Student: What is the target, and where does the binder sit on it?

Tutor: It is ribosomal protein L13 from Basidiomycota. A 71-residue minibinder lies across a target helix and neighboring loops. All structures and binding outcomes here come from computation, and none has been measured.

Student: The target sequence is: MSADLDVRLGPIPQHPPKMSSFSSQPIVIDGKGHLLGRLASTIAKQALSGQKVSVVRCEEINVSGSFFRNKLKYHAYLNKRHIVNPKKSGPFHFRAPSRILFKAVRGMIPHKTARGAAAIRRISLYEGVPPAQDKVKKMVVPSALRVLRLKPGRKYATLKRVSHEVGWGYKDVVDRLEEKRKVKGQAYFERKEAARKLRAKAAANVPQNETLAKFGY

The starting binder is: SLEEPIYVLLLILADAEDGDPDVDYEALARFLREHGLPDFDPEGLGARRRREEAMRTIDRAIPQLLAELDQ

This is the structural model for those sequences.
């Protein structure tokens, strides 16, 4: 007969210390404005403790230091170049922002252990905001926010720019997708605001009519 | 959603670019076919050739999806 009702119950992790977390939804963090290293340490800590974590807009993550300093840091592949022919030897889509964040997080997790491997499986990293993630409330990590951690005037760069300069070929695709998402979100906000104004206008008309009711209608 | 296939392809591309051995190229080929996108046949290819063909195919598929999204 239908075992579908029992699928959730068989092989339930019998009495794991984090049993309550199977009902926990992933924490979705907006990557924009967060420092790479501090964000990565927070993600690693949460994933090791059993929390599922998703990060959207990895391309908007910041790194401290000037753009040129960060370009040099991530340029090792190109500086090892001799003649790199993008058409001959294969793909050169090397440094997606999500993969840069992933490498930072993985370096903070003992990935060869079962605990570390499980923690890595709890992490999901995205460029832009996929539709499924768009309808979920996004969180920030204040201890990793650039504006809270770097003094005014300190230099920083975005991962989007750094990734593009070291060979990531999909900056424009992500920019286009994010533009469309923002336009759609703005249209929704404008519809809600128009509806609110119509209700407020109708309510204002009722008090005017209600003045007559006060006097014995 | 019309955008969701693009995000799926971007995720697979990032994993393939990194050389992740767990990429399911057969599922990718089915996904491409089901969406009427440029596809490839992973059968009979070695791991390096499958990765390279997949990445080239995704490079052709994303512009097609973007054009459809703009319609």
């Amino acid at each position: 007969m239908s075992a579908d009702l029992d699928v959730r119950l068989g092989p339930i992790p019998q009495h794991p210390p984090k049993m309550s977390s199977f009902s926990s939804q992933p924490i979705v963090i907006d990557g924009k404005g967060h420092l790479l290293g501090r964000l990565a340490s927070t993600i690693a800590k949460q994933a090791l403790s059993g929390q599922k974590v998703s990060v959207v807009r990895c391309e908007e993550i910041n790194v401290s230091g000037s753009f040129f300093r960060n370009k040099l840091k991530y340029h090792a592949y190109l500086n090892k170049r001799h003649i790199v022919n993008p058409k001959k030897s294969g793909p050169f889509h090397f440094r997606a922002p999500s993969r840069i964040l992933f490498k930072a997080v993985r370096g903070m997790i003992p990935h060869k252990t079962a605990r570390g491997a499980a923690a890595i499986r709890r992490i999901s990293l995205y460029e832009g905001v996929p539709p499924a993630q768009d309808k979920v409330k996004k969180m920030v990590v204040p201890s990793a926010l650039r504006v809270l951690r770097l003094k005014p005037g300190r230099k920083y760069a975005t991962l989007k720019r750094v990734s593009h300069e070291v060979g990531w070929g999909y900056k424009d695709v992500v920019d286009r997708l994010e533009e469309k998402r923002k336009v759609k979100g703005q249209a929704y906000f404008e519809r809600k605001e128009a509806a609110r104004k119509l209700r407020a206008k109708a309510a204002a008309n009722v008090p005017q009519n209600e003045t007559l009711a006060k006097f014995g209608y | 959603s019309l955008e969701e296939p693009i995000y799926v392809l971007l995720l697979i591309l990032a994993d393939a670019e990194d050389g992740d051995p767990d990429v399911d190229y057969e599922a990718l080929a089915r996904f491409l076919r089901e969406h009427g996108l440029p596809d490839f046949d992973p059968e009979g290819l070695g791991a390096r050739r499958r990765r390279e063909e997949a990445m080239r195919t995704i490079d052709r598929a994303i512009p097609q999806l973007l054009a459809e999204l703009d319609q």

How do they meet?

Tutor: On binder helix 1, Tyr7 rests against the target's Gly128 to Pro131 and Leu177, and hydrogen-bonds to the Val129 backbone. Binder Glu17 and Asp18 reach target His93, Phe94 and Arg99. Binder helix 3 runs past target Tyr170, Val173, Arg176 and Lys180. We call the best design so far the template; each mutant is built on it and compared with it.

Student: What happens with Y7D and L11Y, both in helix 1?

Tutor: The pair is predicted to be harmful. The mutant cannot be placed reliably, so its contacts are unknown. Aspartate would put a charge where the ring of Tyr7 meets a largely nonpolar surface, but replacing Leu11, which grazes target Leu125 and Tyr126, may matter too.

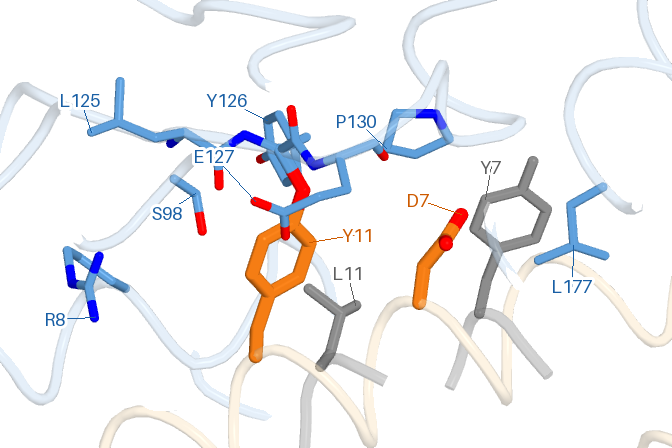
Y7D and L11Y, with old side chains gray, new ones orange, and target residues including Tyr126, Pro130 and Leu177 blue. The close-ups each come from a single predicted structure, whose polar contacts are dashed; the text counts only contacts that most of the models share.

Student: And Y7R, with D70Q in helix 3?

Tutor: That is also predicted to be harmful, with no dependable pose. Arginine may substitute poorly for the aromatic ring, while glutamine lacks the charge behind Asp70's salt bridge to target Arg176. Either mutation could be responsible.

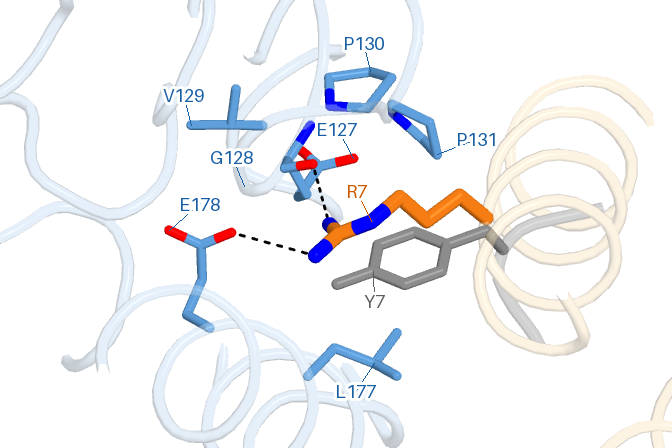
Y7R beside target Val129, Pro130, Pro131 and Leu177.

Student: What about S1V, at the binder's tip, with Y7T?

Tutor: Harmful, the prediction says, and the placement is again uncertain. Ser1 only brushes target Pro131, so the likelier cause is threonine being too short to cover Tyr7's patch.

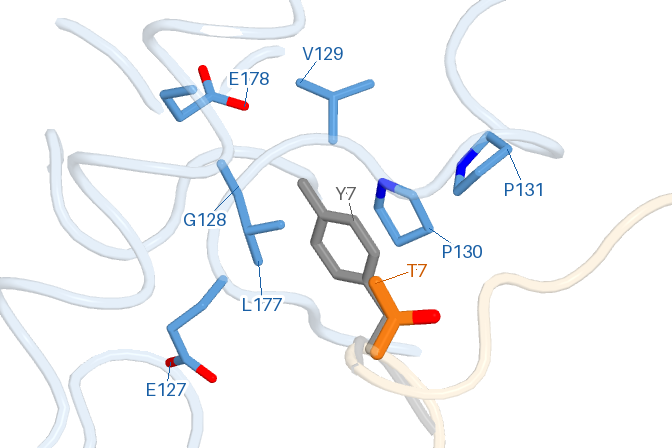
Y7T laid onto the template's pose, near target Val129, Pro130 and Leu177.

Student: Further along helix 1, how do E17Y and D18W fare?

Tutor: They are predicted to be harmful, so the start remains the template. Glu17 hydrogen-bonds to the backbone of target His93 and Phe94, and Asp18 pairs with target Arg99. Bulky aromatics may disrupt that polar arrangement, though there is no trustworthy pose to show it.

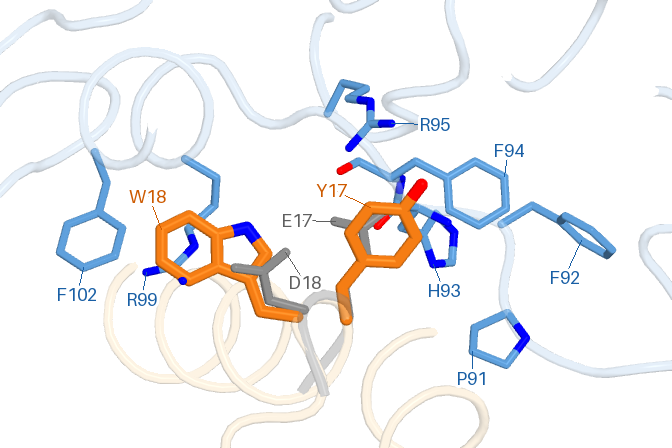
E17Y and D18W laid onto the template's pose, near target His93, Phe94 and Arg99.

Student: What does D15R do in the same helix?

Tutor: It is predicted to be very helpful, and this mutant becomes the template. Asp15 makes only marginal contact with target Arg99, and Arg15 sits close to that same positive residue, which would ordinarily repel it. The binder shifts: its Asp18 gains contact with target Phe94, while its Glu17 loses the hydrogen bonds to that loop. These contacts do not readily explain the gain.

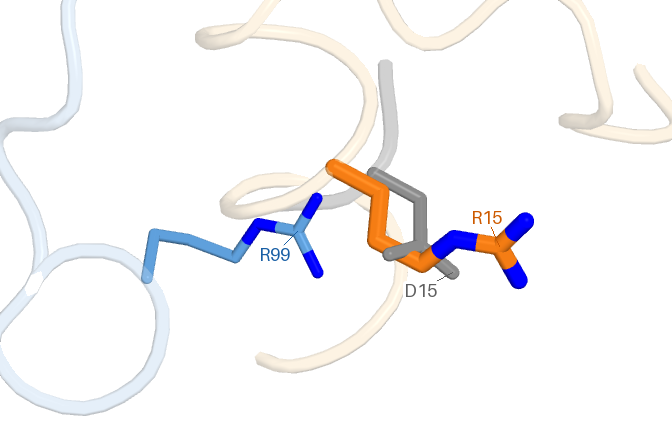
D15R beside target Arg99.

Student: With Arg15 in place, what about E17Y and D18V?

Tutor: The combination is predicted to be very harmful, and leaves the pose unresolved. In the template, Glu17 only skims the target, whereas Asp18 lies against target Phe94 and forms a salt bridge with Arg99. Valine can offer arginine no polar partner, which makes D18V the stronger suspect.

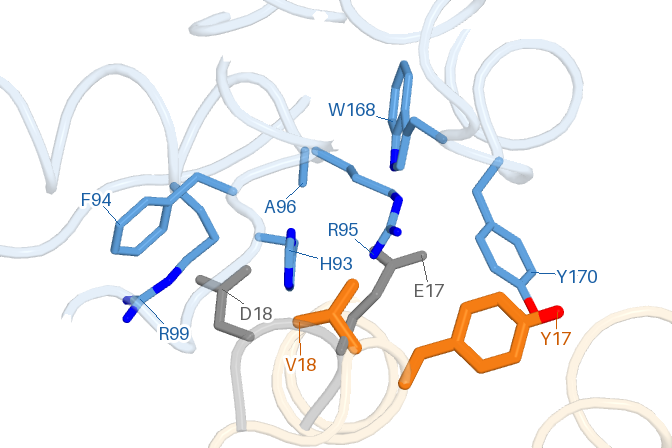
D18V and E17Y laid onto the template's pose, near target Phe94, Arg95 and Arg99.

Student: And Y7F together with the helix 3 mutation L66F?

Tutor: This mutant is predicted to be very harmful as well, with no reliable placement. Phenylalanine keeps Tyr7's ring but lacks the hydroxyl for bonding to the target's Val129 backbone. At binder position 66, a ring might crowd target Val173 and Arg176, where leucine fits. The effects cannot be separated.

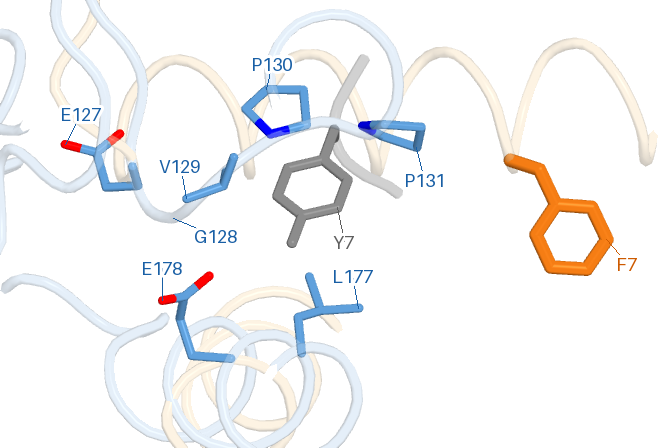
Y7F laid onto the template's pose, beside target Val129, Pro130 and Pro131.

Student: What about D20I, in the loop after helix 1?

Tutor: The mutation is predicted to be strongly harmful. Asp20 lies at the fringe of target Arg99; Ile20 instead meets target Phe92 in a shifted pose, and binder Phe31 reaches target Leu5. New hydrophobic contacts need not be gains if they come with a less favorable placement.

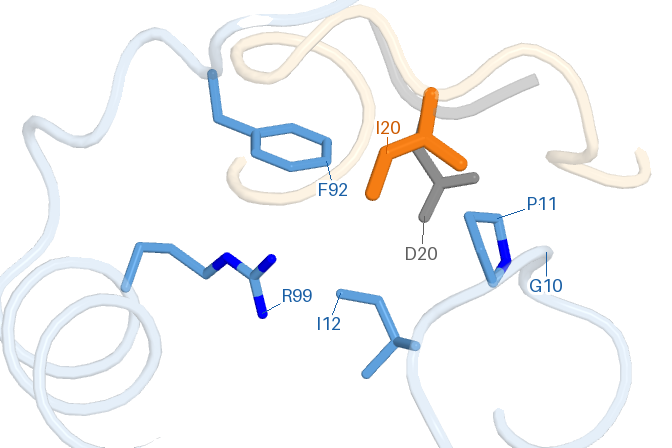
D20I with the old binder laid onto the new pose, near target Phe92 and Arg99.

Student: Back in helix 1, what comes of Y7L with D18I?

Tutor: Together they are predicted to be very harmful. No pose can be trusted, but both mutations remove polar groups that the template uses. Leucine cannot make Tyr7's hydrogen bond to target Val129, and isoleucine cannot replace Asp18's salt bridge to target Arg99. Either loss may contribute, as may the altered shapes.

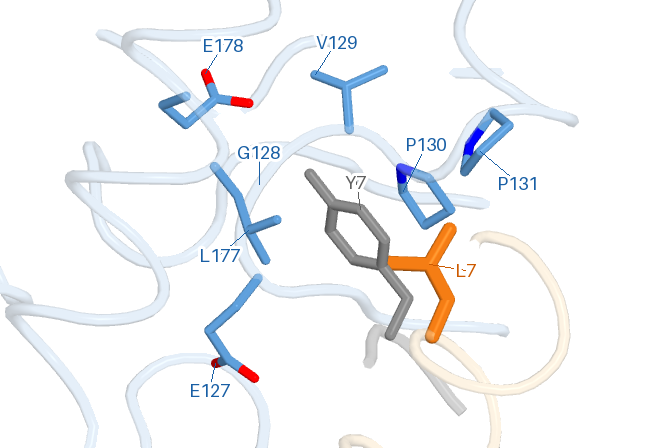
Y7L laid onto the template's pose, near target Val129, Pro130 and Leu177.

Student: How does D18Q do alone?

Tutor: It is predicted to be very harmful. The binder moves, and Gln18 lies against target Phe102, giving up Asp18's contacts with target Phe94 and Arg99. Glutamine is polar but longer than aspartate, so it may fit poorly there, and the lost hold on Arg99 plausibly explains the cost.

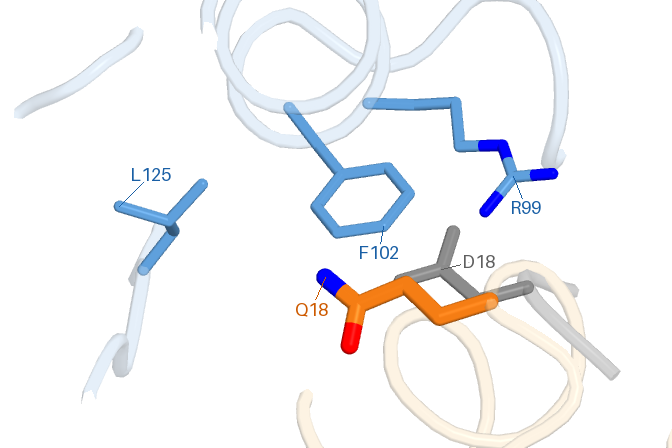
D18Q with the old binder laid onto the new pose, near target Arg99, Phe102 and Leu125.

Student: And E3K with E17Y, toward opposite ends of helix 1?

Tutor: The predicted effect is again very harmful. Lys3 still touches target Leu177, but the charge reversal removes Glu3's salt bridge to target Lys184. Tyr17 only grazes target His93, and in the shifted pose binder Tyr7 loses its hydrogen bond to target Val129. Placing a lysine near target Lys180 and Lys184 is a plausible cause, though E17Y may share the blame.

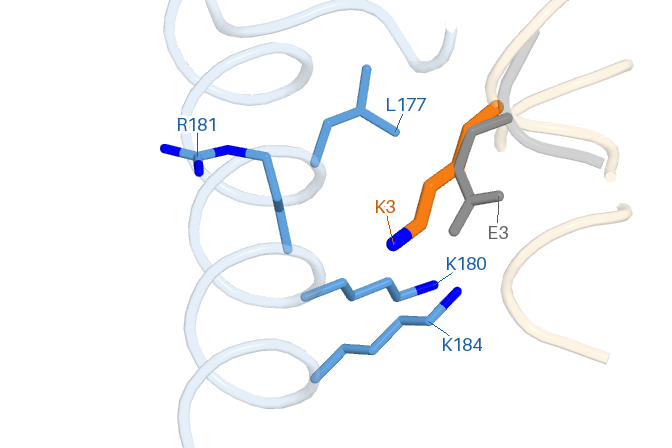
E3K beside target Leu177, Lys180, Arg181 and Lys184.

Student: What does P63R do in helix 3?

Tutor: It is predicted to be helpful, so the template now carries Arg15 and Arg63. Pro63 has no consistent contact with the target, whereas Arg63 forms a salt bridge with target Asp172 and hydrogen-bonds to the Gly169 backbone. The pose adjusts, bringing binder Leu11 against target Tyr126 and letting the backbone of binder Leu69 bond to target Lys180. The long, positive side chain appears to suit this acidic spot, and removing a proline may also steady the helix.

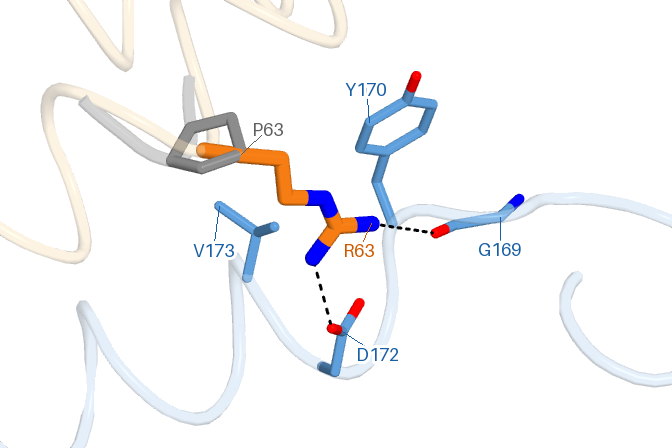
P63R with the old binder laid onto the new pose, near target Gly169, Tyr170 and Asp172.

Student: What about the loop mutation D20L?

Tutor: That one is predicted to be harmful. In this template Asp20 forms a salt bridge with target Arg99, while Leu20 finds no lasting partner. The binder also shifts, and its Glu17 comes away from target Arg95. Taken with D20I, this suggests that an acidic residue suits the position better than a hydrophobic one.

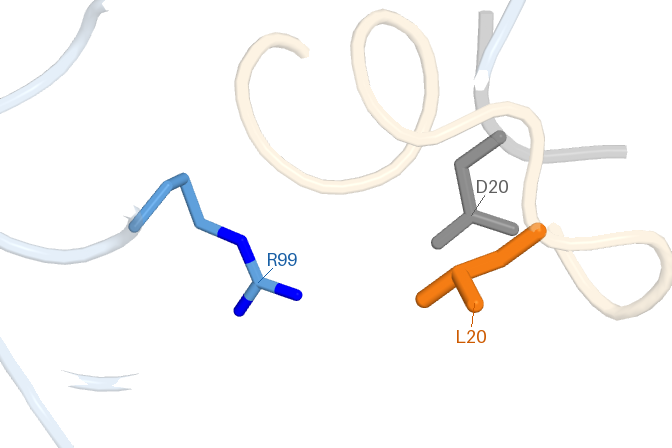
D20L beside target Arg99.

Student: And L28F, in helix 2?

Tutor: It too is predicted to be harmful. Leu28 just brushes target Leu9, and Phe28 makes no persistent target contact. Elsewhere, binder Arg15 is no longer close to target Arg99, binder Glu17 leaves target Arg95, and binder Leu69 loses its backbone bond to target Lys180. The larger ring may disturb the binder's own packing, but the local contacts give no clear explanation.

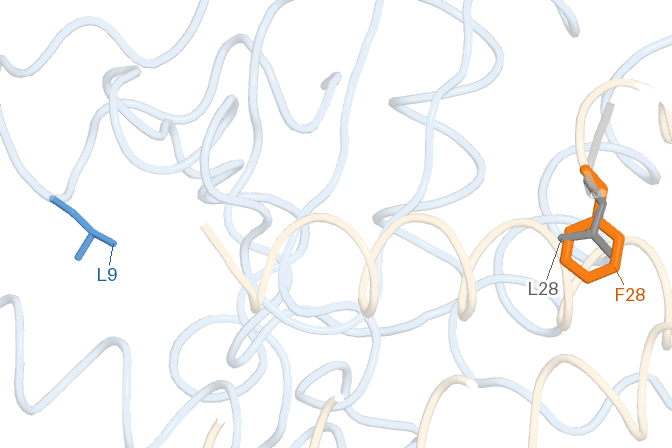
L28F near target Leu9.

Student: How do E4A in helix 1 and L69F in helix 3 fare?

Tutor: They are predicted to be harmless but no real help, and the template stays as it is. Ala4 retains only a trace of Glu4's contact with target Pro131. Phe69 keeps Leu69's contacts with target Lys180 and also reaches Leu177. A small loss and a small gain may cancel, or neither mutation may matter much.

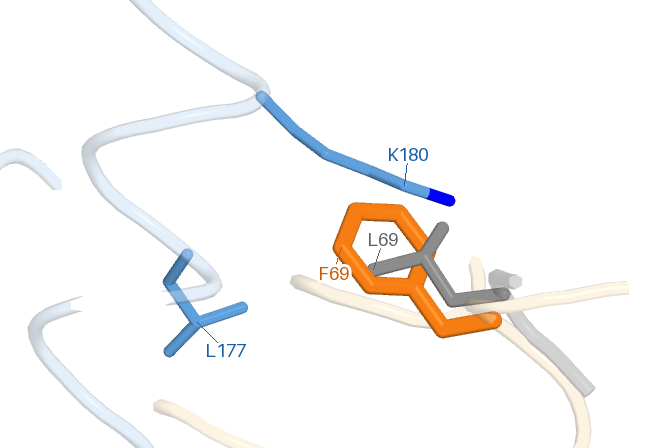
L69F beside target Leu177 and Lys180.

Student: What happens with Y7V by itself?

Tutor: This single mutation is predicted to be very harmful. Of the target patch that Tyr7 covers, Val7 reaches only Pro130, and the hydrogen bond to Val129 is gone. The pose shifts, and binder Leu69 loses its backbone bond to target Lys180. With no second mutation involved, this is the clearest sign that the site favors tyrosine's reach, ring and hydroxyl.

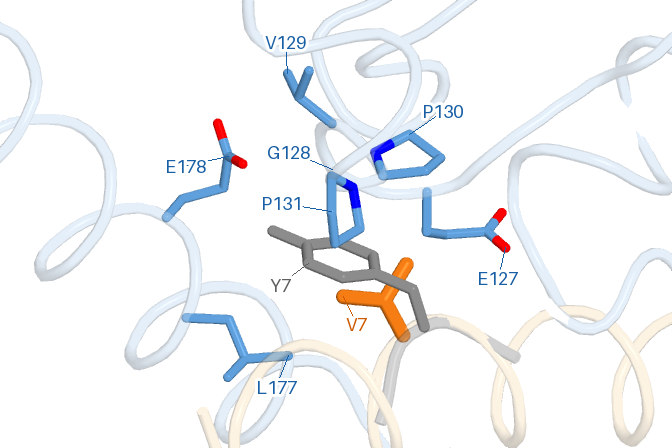
Y7V beside target Val129, Pro130, Pro131 and Leu177.

Student: And D18S in helix 1 with L66M in helix 3?

Tutor: The pair is predicted to be helpful, and both mutations join the template. Ser18 keeps Asp18's contacts with target Phe94 and Arg99, swaps the salt bridge for a hydrogen bond to Arg99, and adds a backbone-to-backbone bond with target His93. Met66 lies against target Val173 and Arg176, as leucine does. In the shifted pose, binder Glu17 also bonds to the His93 backbone and gains a salt bridge to target Arg95, while binder Glu4, Leu11 and Leu69 each give up a contact. Serine, being short and polar, may let helix 1 settle against the target loop in a way the larger replacements cannot, but its share cannot be separated from methionine's.

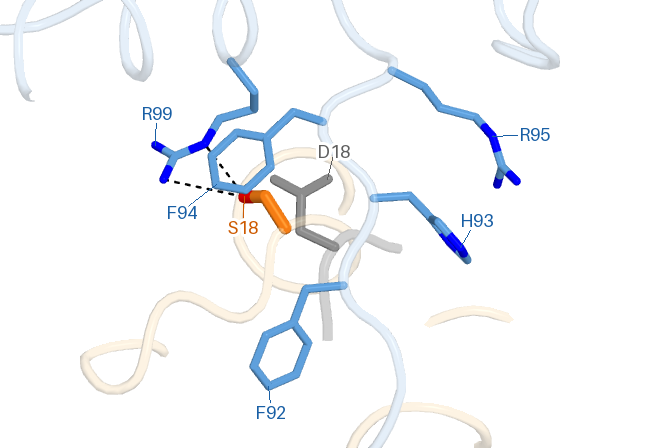
D18S beside target His93, Phe94, Arg95 and Arg99.

Student: Which design comes out best overall?

Tutor: The one carrying D15R, D18S, P63R and L66M. It is predicted to be far better than the start, and its interface is modelled with confidence. Its sequence is: SLEEPIYVLLLILARAESGDPDVDYEALARFLREHGLPDFDPEGLGARRRREEAMRTIDRAIRQLMAELDQ

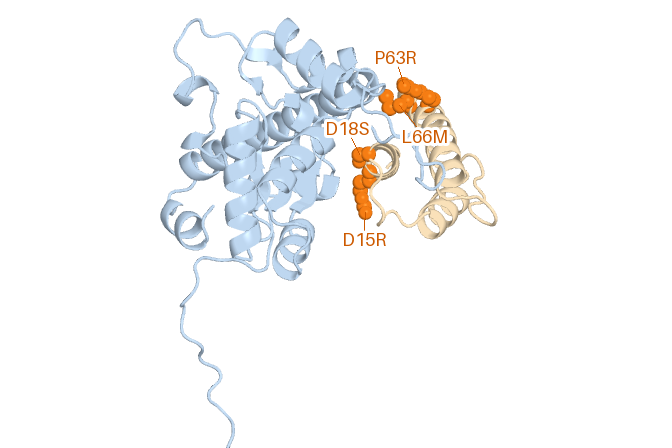
The whole final complex, with the target pale blue, the binder pale orange, and side chains that differ from the start as orange spheres.

Student: So what does this target want from a binder?

Tutor: The predictions favor a tyrosine at binder position 7, covering target Gly128 to Pro131 and Leu177 and bonding to the Val129 backbone. Nonpolar binder residues Ile6, Leu10, Leu13, Ile62 and Met66 cover target Tyr170, Val173 and Leu177, though of these only position 66 is varied here.

Around that core, they favor polar partners for the target's charges: binder Glu3 for Lys184, binder Glu17 for Arg95, binder Asp70 for Arg176 and, best supported, binder Arg63 for Asp172. Position 18 does best with a short polar side chain that engages target Arg99, and position 20 with aspartate. Arginine is strongly favored at binder position 15, for reasons the contacts leave open.

They weigh against replacing Tyr7, putting long or hydrophobic side chains at position 18, making position 20 hydrophobic, and placing phenylalanine at position 28.